Mutating a nanobody against a bacterial ribbon-helix-helix protein

The target is a bacterial ribbon-helix-helix domain-containing protein, or possibly one domain of it.

Target sequence: MCHIYASTDPAEYEQITRSVRLHGAVTSVRLERRFWAVLEELAESEGTGLPKFLETLHDEASALHGEVGNFASLLRVVCATYLDRVKQPGRRQVA

Starting nanobody, numbered sequentially along the chain: AVQLQASGGGFVQPGGSLRLSCAASGFASIIIAMGWFRQAPGKEREFVSYIDLVRRITYYEDSVKGRFTISRDNSKNTVYLQMNSLRAEDTATYYCAAEVIDLATLQPVDYWGQGTQVTVSS

The two are predicted to dock like this:
């Protein structure tokens, strides 16, 4: 078990910082490479570029909660939720 | 939250074709998959077809493979179900469904549209 995790490509958890324009201000978002890859997949599925996807996501989250205190943390949870979803069509459990 | 509007049902003779549409609209939601289910009178709702919008993978129930095709509109959150070679046993109410990540709860949620009736009869 430990050998599998220890042999994971270090590039997968390399932290990458990107600048994102939010409400006219530029902020830095630092996430592991794997999470950036997931966000790019989600943006592509929406038919947008990653910068616009992130801006929209921040705007909508801010509208719900007034402010987003830790955008990187929000993005990690979104990625985790996507990755943890049920893979069988029509079998998703309703809370 | 997401709202789903299904349309395109109707009456058709065996061997005919219909095209169902489902348009999704919403706020604070990331739609990751959409699909179709059907329910005939006296029967349980059954899976028909589903498309994973992120991975671009389609799924079909065995009895509709080769006859039905699910697709998406590149410029809209709209999916289609092209139904060819229709049979009497395809008669049912067809429901659109969407799998989303809800930004308010950060949980996966399924949304359902109102049904559209498909009747295949001589």

All structures and changes in binding here are computed predictions, not measurements.

Round 1 mutates the binder from P to A at position 108, in CDR3, and the variant is predicted to bind better. Proline rests against target T81, whereas alanine only grazes it, and binder D110 loses its salt bridge to target R92. These contacts do not explain the gain, though removing proline may let the loop settle more easily. The variant becomes the parent sequence.

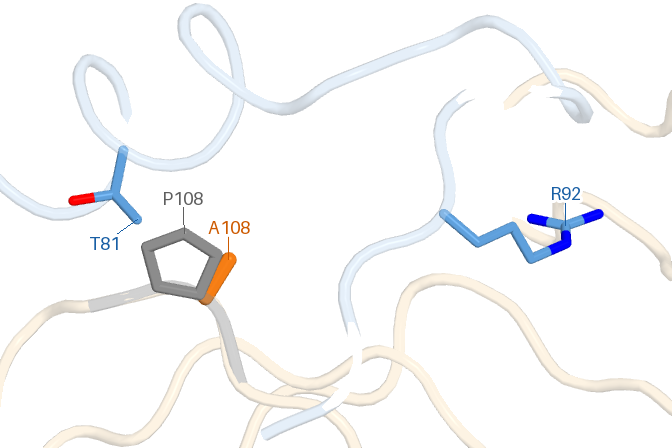
P to A at position 108, with the old side chain gray, the new one orange, and target T81 and R92 blue. Only one of the repeated predictions is pictured each time, with dashes for its possible hydrogen bonds; the text counts only contacts that most of the models share.

Round 2 tries L to H at position 103, in CDR3, which is predicted to be very harmful. Leucine lies against target L57, and with histidine the binder can no longer be placed reliably. A polar ring probably suits this hydrophobic patch of helix poorly. The parent sequence stays.

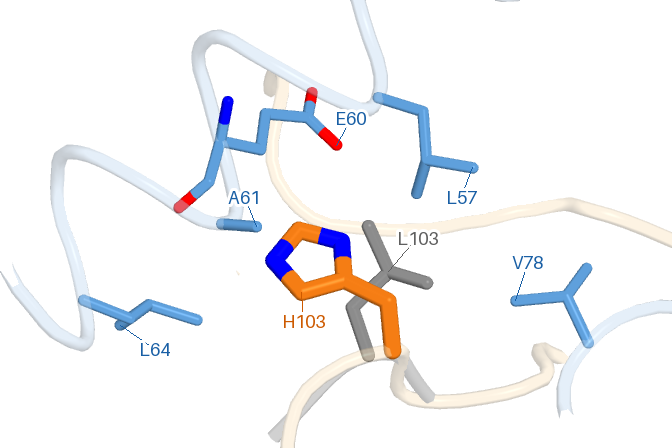
L to H at position 103, beside target L57, E60 and L64.

Round 3 combines F to K at position 27, I to L at 30, R to N at 56 and L to F at 103. The modelled interface deteriorates sharply. In CDR1, K27 gives up the aromatic ring's packing against target E60, A63 and L64, while L30 shifts from target L57 toward L42 and E46. In CDR2, N56 loses arginine's salt bridge to target E44. Binder F103 keeps target L57 and adds E60. The lost ring and salt bridge are plausible causes, but neither is isolated, and nothing is kept.

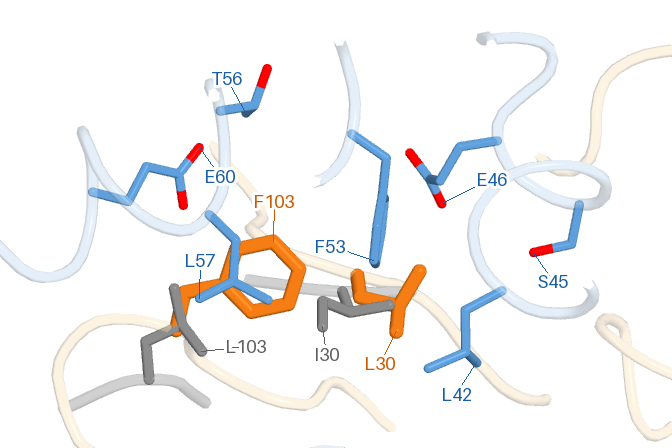
L to F at position 103 and I to L at 30, with target L42, F53, L57 and E60.

Round 4 pairs S to V at position 29 with T to I at 105, and predicted binding is about the same. Either residue at 29 just brushes target E46 and E60, and neither at 105 holds a contact. Binder I30 slips off target L57 at no evident net cost. The parent sequence is unchanged.

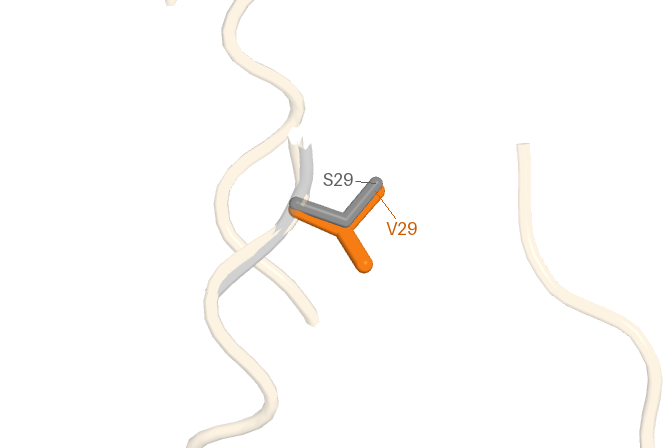
S to V at position 29, with no target residue near enough to draw.

Round 5 brings I to V at position 30, Y to H at 59, I to V at 101 and L to T at 106. This variant is predicted to bind far worse and is dropped. In the parent sequence, I30 meets target F53 and L57, Y59 meets target P89, I101 meets target T81 and Y82, and L106 meets target L74 and V77. The variant has no dependable bound model. Each replacement is smaller, so together they may remove too much hydrophobic surface.

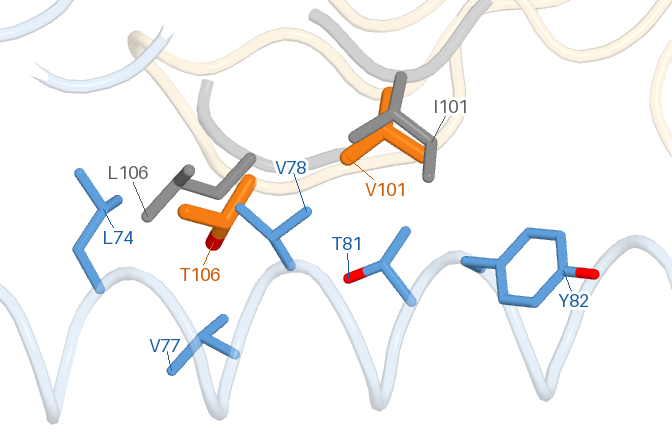
L to T at position 106 and I to V at 101, near target L74, V77, T81 and Y82.

In round 6, with S to V at position 29 and I to L at 32, the modelled interface improves. Both CDR1 positions keep their contacts, with L32 lying against target Y82 and R85 as isoleucine does. Elsewhere, binder E99 gains a salt bridge to target R91, and binder R55 escapes the like charges of target R85 and K87. Round 4 hints that valine alone does little, but L32 is not tested separately. Both mutations enter the parent sequence.

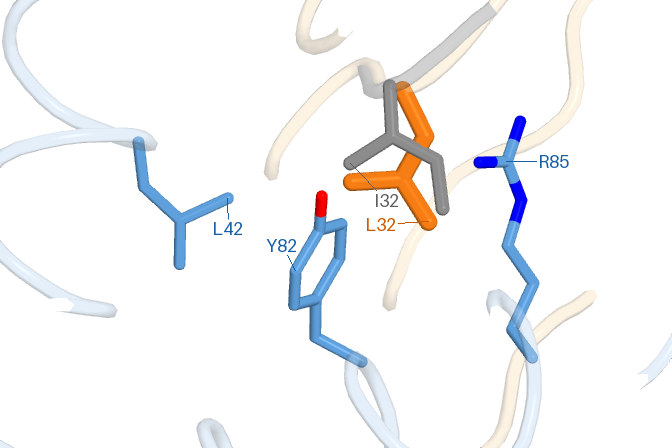
I to L at position 32, among target L42, Y82 and R85.

Round 7 tests I to F at position 101, in CDR3, and the mutation is predicted to be strongly harmful. Isoleucine fits against target T81 and Y82, whereas phenylalanine leaves the binding mode uncertain. The rigid ring may be too bulky for the space beside this helix. I101 stays.

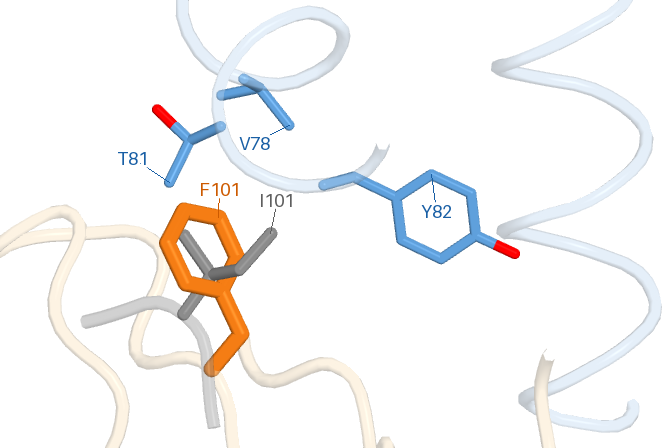
I to F at position 101, facing target V78, T81 and Y82.

Round 8 changes L to Q at position 53, R to H at 56, E to Y at 99 and D to Y at 110. The result is predicted to bind worse. Binder position 53 still skims target S45, but H56 loses the salt bridge to target E44, Y99 those to target R85 and R91, and Y110 the one to target R91. Y99 continues to lean on target R85, which apparently cannot replace charge pairing. The set is discarded.

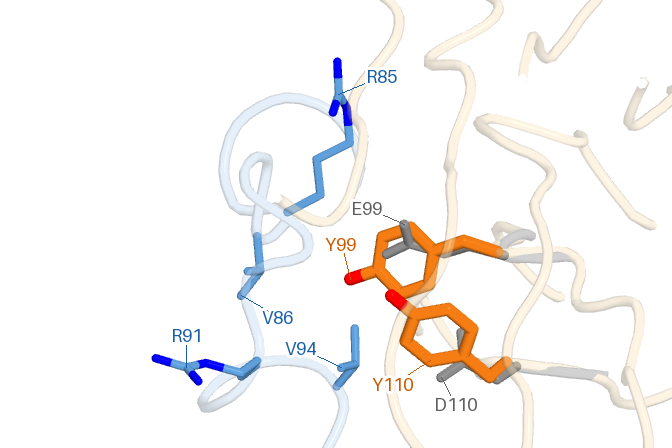
E to Y at position 99 and D to Y at 110, with target R85, R91 and V94.

Round 9 changes L to I at position 32, A to G at 33, D to Q at 52 and D to S at 102. Together they are predicted to be helpful. Binder I32 retains target Y82 and R85, while G33 and S102 have no lasting contact. Q52 trades a salt bridge with target R85 for a light touch on V86 and P89. Binder R55 now pairs with target E41, Y59 rests on target P89, and framework R72 hydrogen-bonds to target S45. These gains may outweigh the losses, which include binder E99's bridge to target R91, though no single mutation can be credited. All four carry forward.

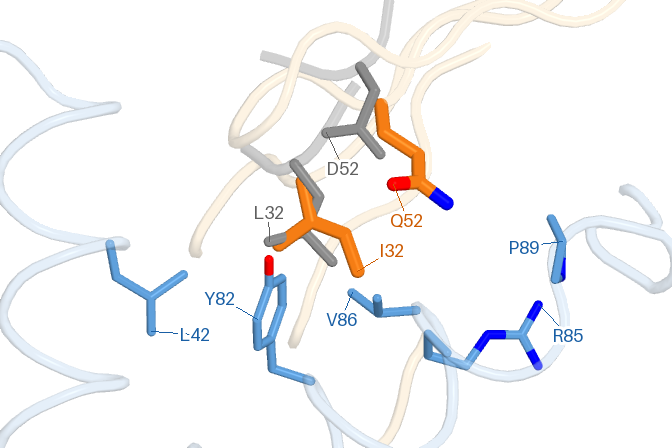
L to I at position 32 and D to Q at 52, near target Y82, R85, V86 and P89.

Round 10 makes E to R at position 99 and D to F at 110, and the modelled interface deteriorates severely. The parent sequence pairs E99 with target R85 and sets D110 against target V94, while the variant finds no convincing placement. Arginine at 99 would face another positive charge, a likely source of repulsion. Neither mutation is kept.

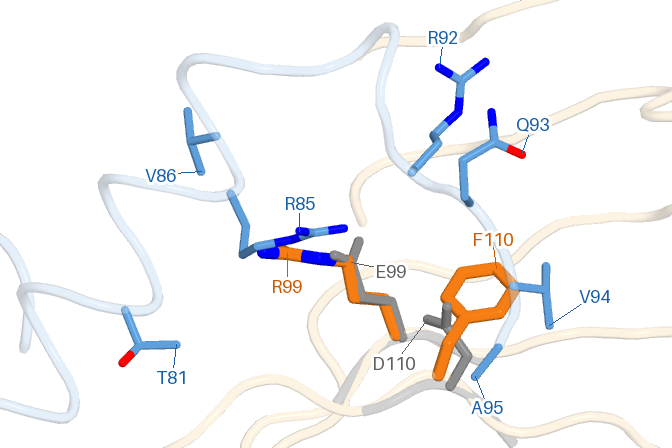
E to R at position 99 and D to F at 110, laid onto the parent's pose near target R85, R92 and V94.

Round 11, V to K at position 29 with A to Y at 97, is predicted to be harmful. Lysine grazes target E60 just as valine does, and tyrosine adds only a faint contact with target R91. Binder R72 loses a hydrogen bond to target S45, but the mutated sites themselves explain little. The parent sequence stands.

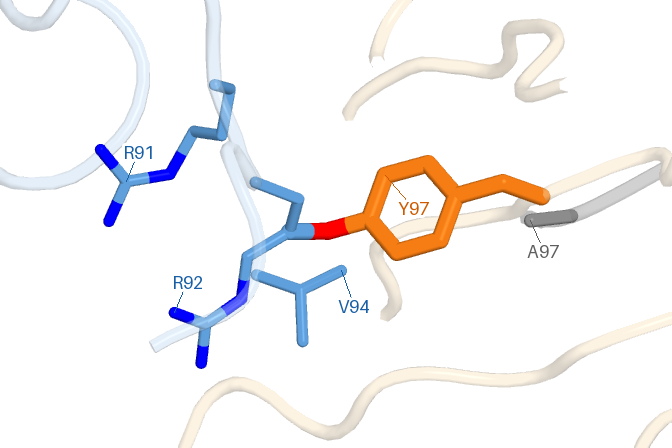
A to Y at position 97, with target R91, R92 and V94.

Round 12 introduces V to Y at position 29, I to E at 31, I to Y at 101 and A to Y at 108. The variant is predicted to bind much worse and is set aside. It has no trustworthy bound model, so the parent's contacts are the only guide. Tyrosine at 101 may crowd target T81 and Y82, in line with round 7. The mutations also put bulk beside target R85 at position 108 and a like charge near target E46 at position 31.

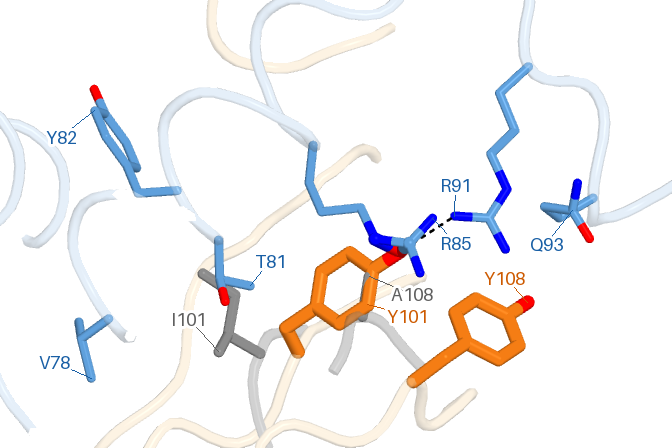
I to Y at position 101 and A to Y at 108, beside target T81, Y82 and R85.

With L to I at position 53, A to R at 104, T to G at 105 and D to E at 110, round 13 sees the modelled interface deteriorate. Contacts at 53 and 105 are unchanged, and R104 engages target L64 more fully than alanine does. However, E110 leaves target V94, and binder R72 loses a hydrogen bond to target S45. Glycine might also loosen CDR3. None is retained.

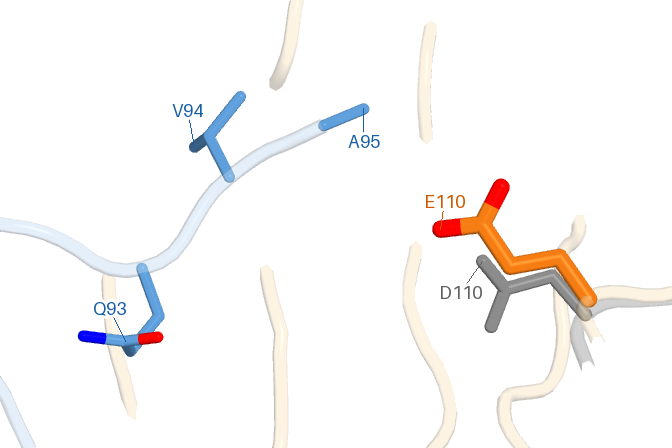
D to E at position 110, near target Q93, V94 and A95.

Round 14 joins A to Q at position 108 with D to Y at 110, a pair predicted to be harmful. Glutamine keeps alanine's contact with target R85, but tyrosine leaves target V94 and only skims R85 and Q93. Larger side chains may fit this end of CDR3 less well. The parent sequence remains.

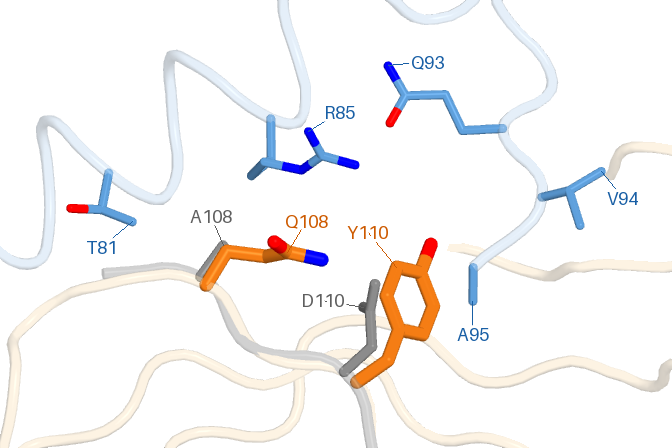
D to Y at position 110 and A to Q at 108, with target R85, Q93 and V94.

Round 15 applies A to G at position 28, V to S at 29, I to L at 32 and A to P at 108, and the variant is predicted to bind worse. Binder G28 loses target L64, L32 loses target Y82, and R72 loses a hydrogen bond to target S45. Contacts at 29 and 108 hold, though a cost from proline would agree with round 1. Since L32 belongs to the helpful pair in round 6, its effect may depend on its neighbors. The mutations are dropped.

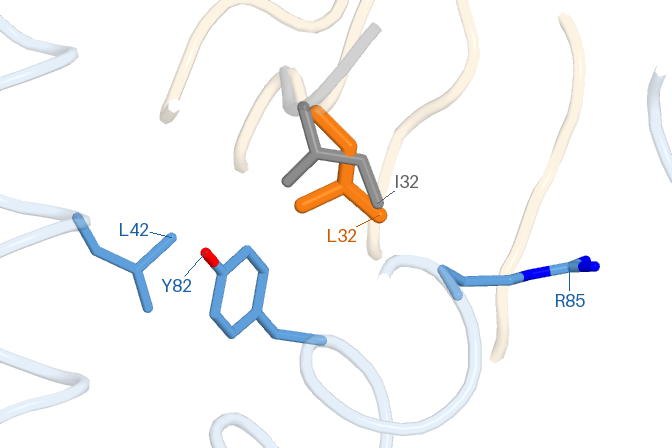
I to L at position 32, alongside target L42, Y82 and R85.

Round 16 takes F to R at position 27, Y to W at 59, L to Y at 103 and D to F at 110. The modelled interface deteriorates, so the parent sequence stays. W59 keeps target P89, Y103 keeps target L57 while adding E60 and H65, and F110 moves from target V94 to Q93. Binder R27 abandons target A63 and L64 and hardly reaches E60. As in round 3, losing the ring at 27 is a reasonable suspect.

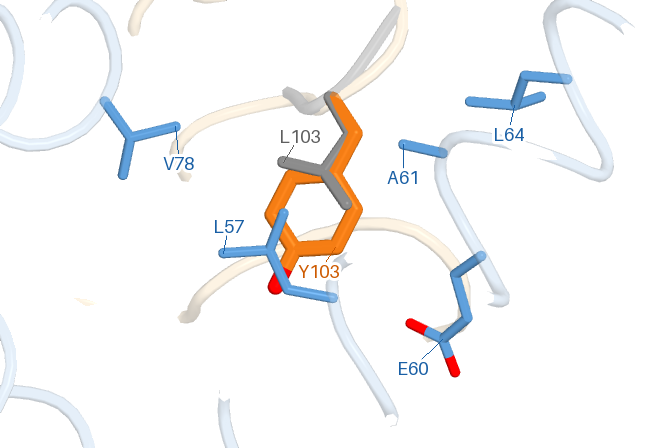
L to Y at position 103, among target L57, E60 and L64.

Round 17 tests A to G at position 28 alone, which is predicted to be harmless but no better. Packing against target L64 disappears, while the hydrogen bond to target E60 survives because it comes from the backbone. The methyl group seems dispensable, pointing to the other mutations in round 15. The parent sequence keeps A28.

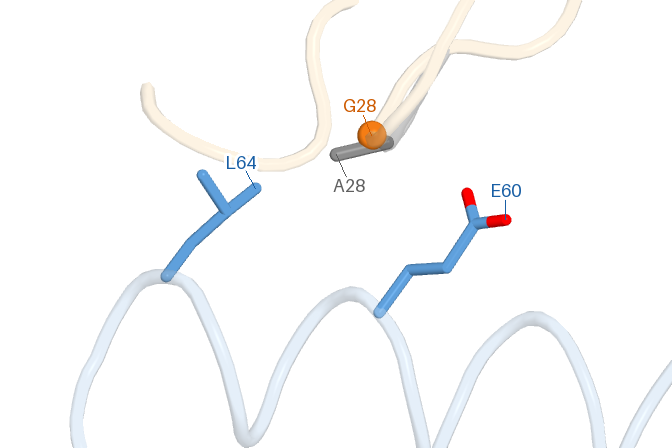
A to G at position 28, next to target E60 and L64.

Round 18, D to V at position 110, leaves predicted binding essentially unchanged. Both side chains sit against target V94, suggesting that compact shape matters more here than charge. The mutation is not adopted.

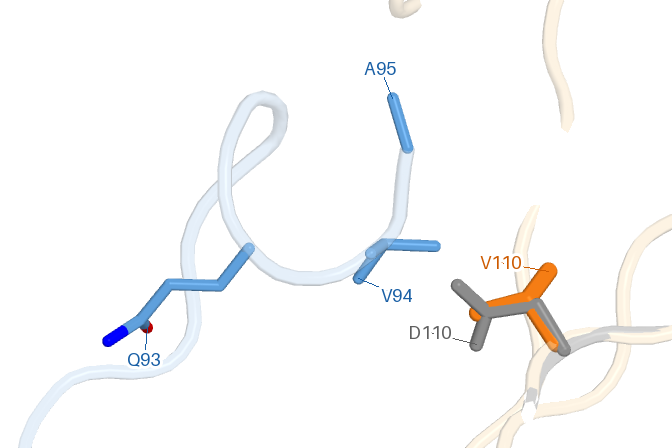
D to V at position 110, beside target Q93, V94 and A95.

The best design is the parent sequence from round 9, which is predicted to bind far better than the start and has a confidently modelled interface. It carries S to V at position 29, A to G at 33, D to Q at 52, D to S at 102 and P to A at 108.

Final sequence: AVQLQASGGGFVQPGGSLRLSCAASGFAVIIIGMGWFRQAPGKEREFVSYIQLVRRITYYEDSVKGRFTISRDNSKNTVYLQMNSLRAEDTATYYCAAEVISLATLQAVDYWGQGTQVTVSS

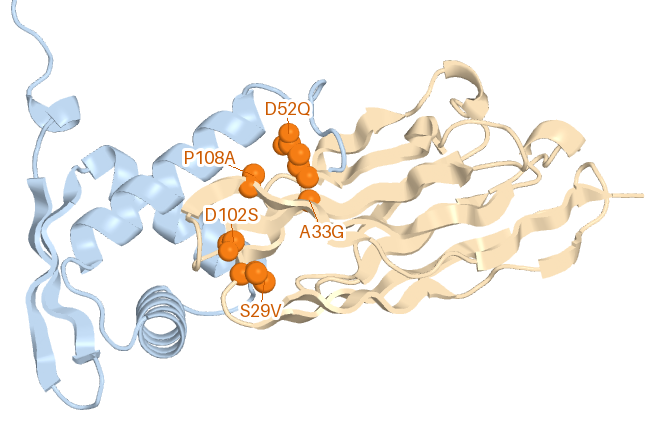
The final complex, with the target pale blue, the binder pale orange, and side chains that differ from the start as orange spheres.

The predictions favor a binder that lays well-fitted hydrophobic side chains on the target's helices. The clearest cases are leucine at 103 against target L57 and isoleucine at 101 against target T81 and Y82. Combined mutations give weaker support to phenylalanine at 27 on target A63 and L64, and to aliphatic residues at 30, 32 and 106. Around this core, the favored design matches binder E99 with target R85, binder R55 with target E41, and binder R72 with target S45. Alanine is preferred to proline at 108, and either aspartate or valine suits 110. The models argue against histidine at 103 and aromatic rings at 101 and, less directly, against a positive charge at 27, loss of the acid at 99 and bulky residues at 110.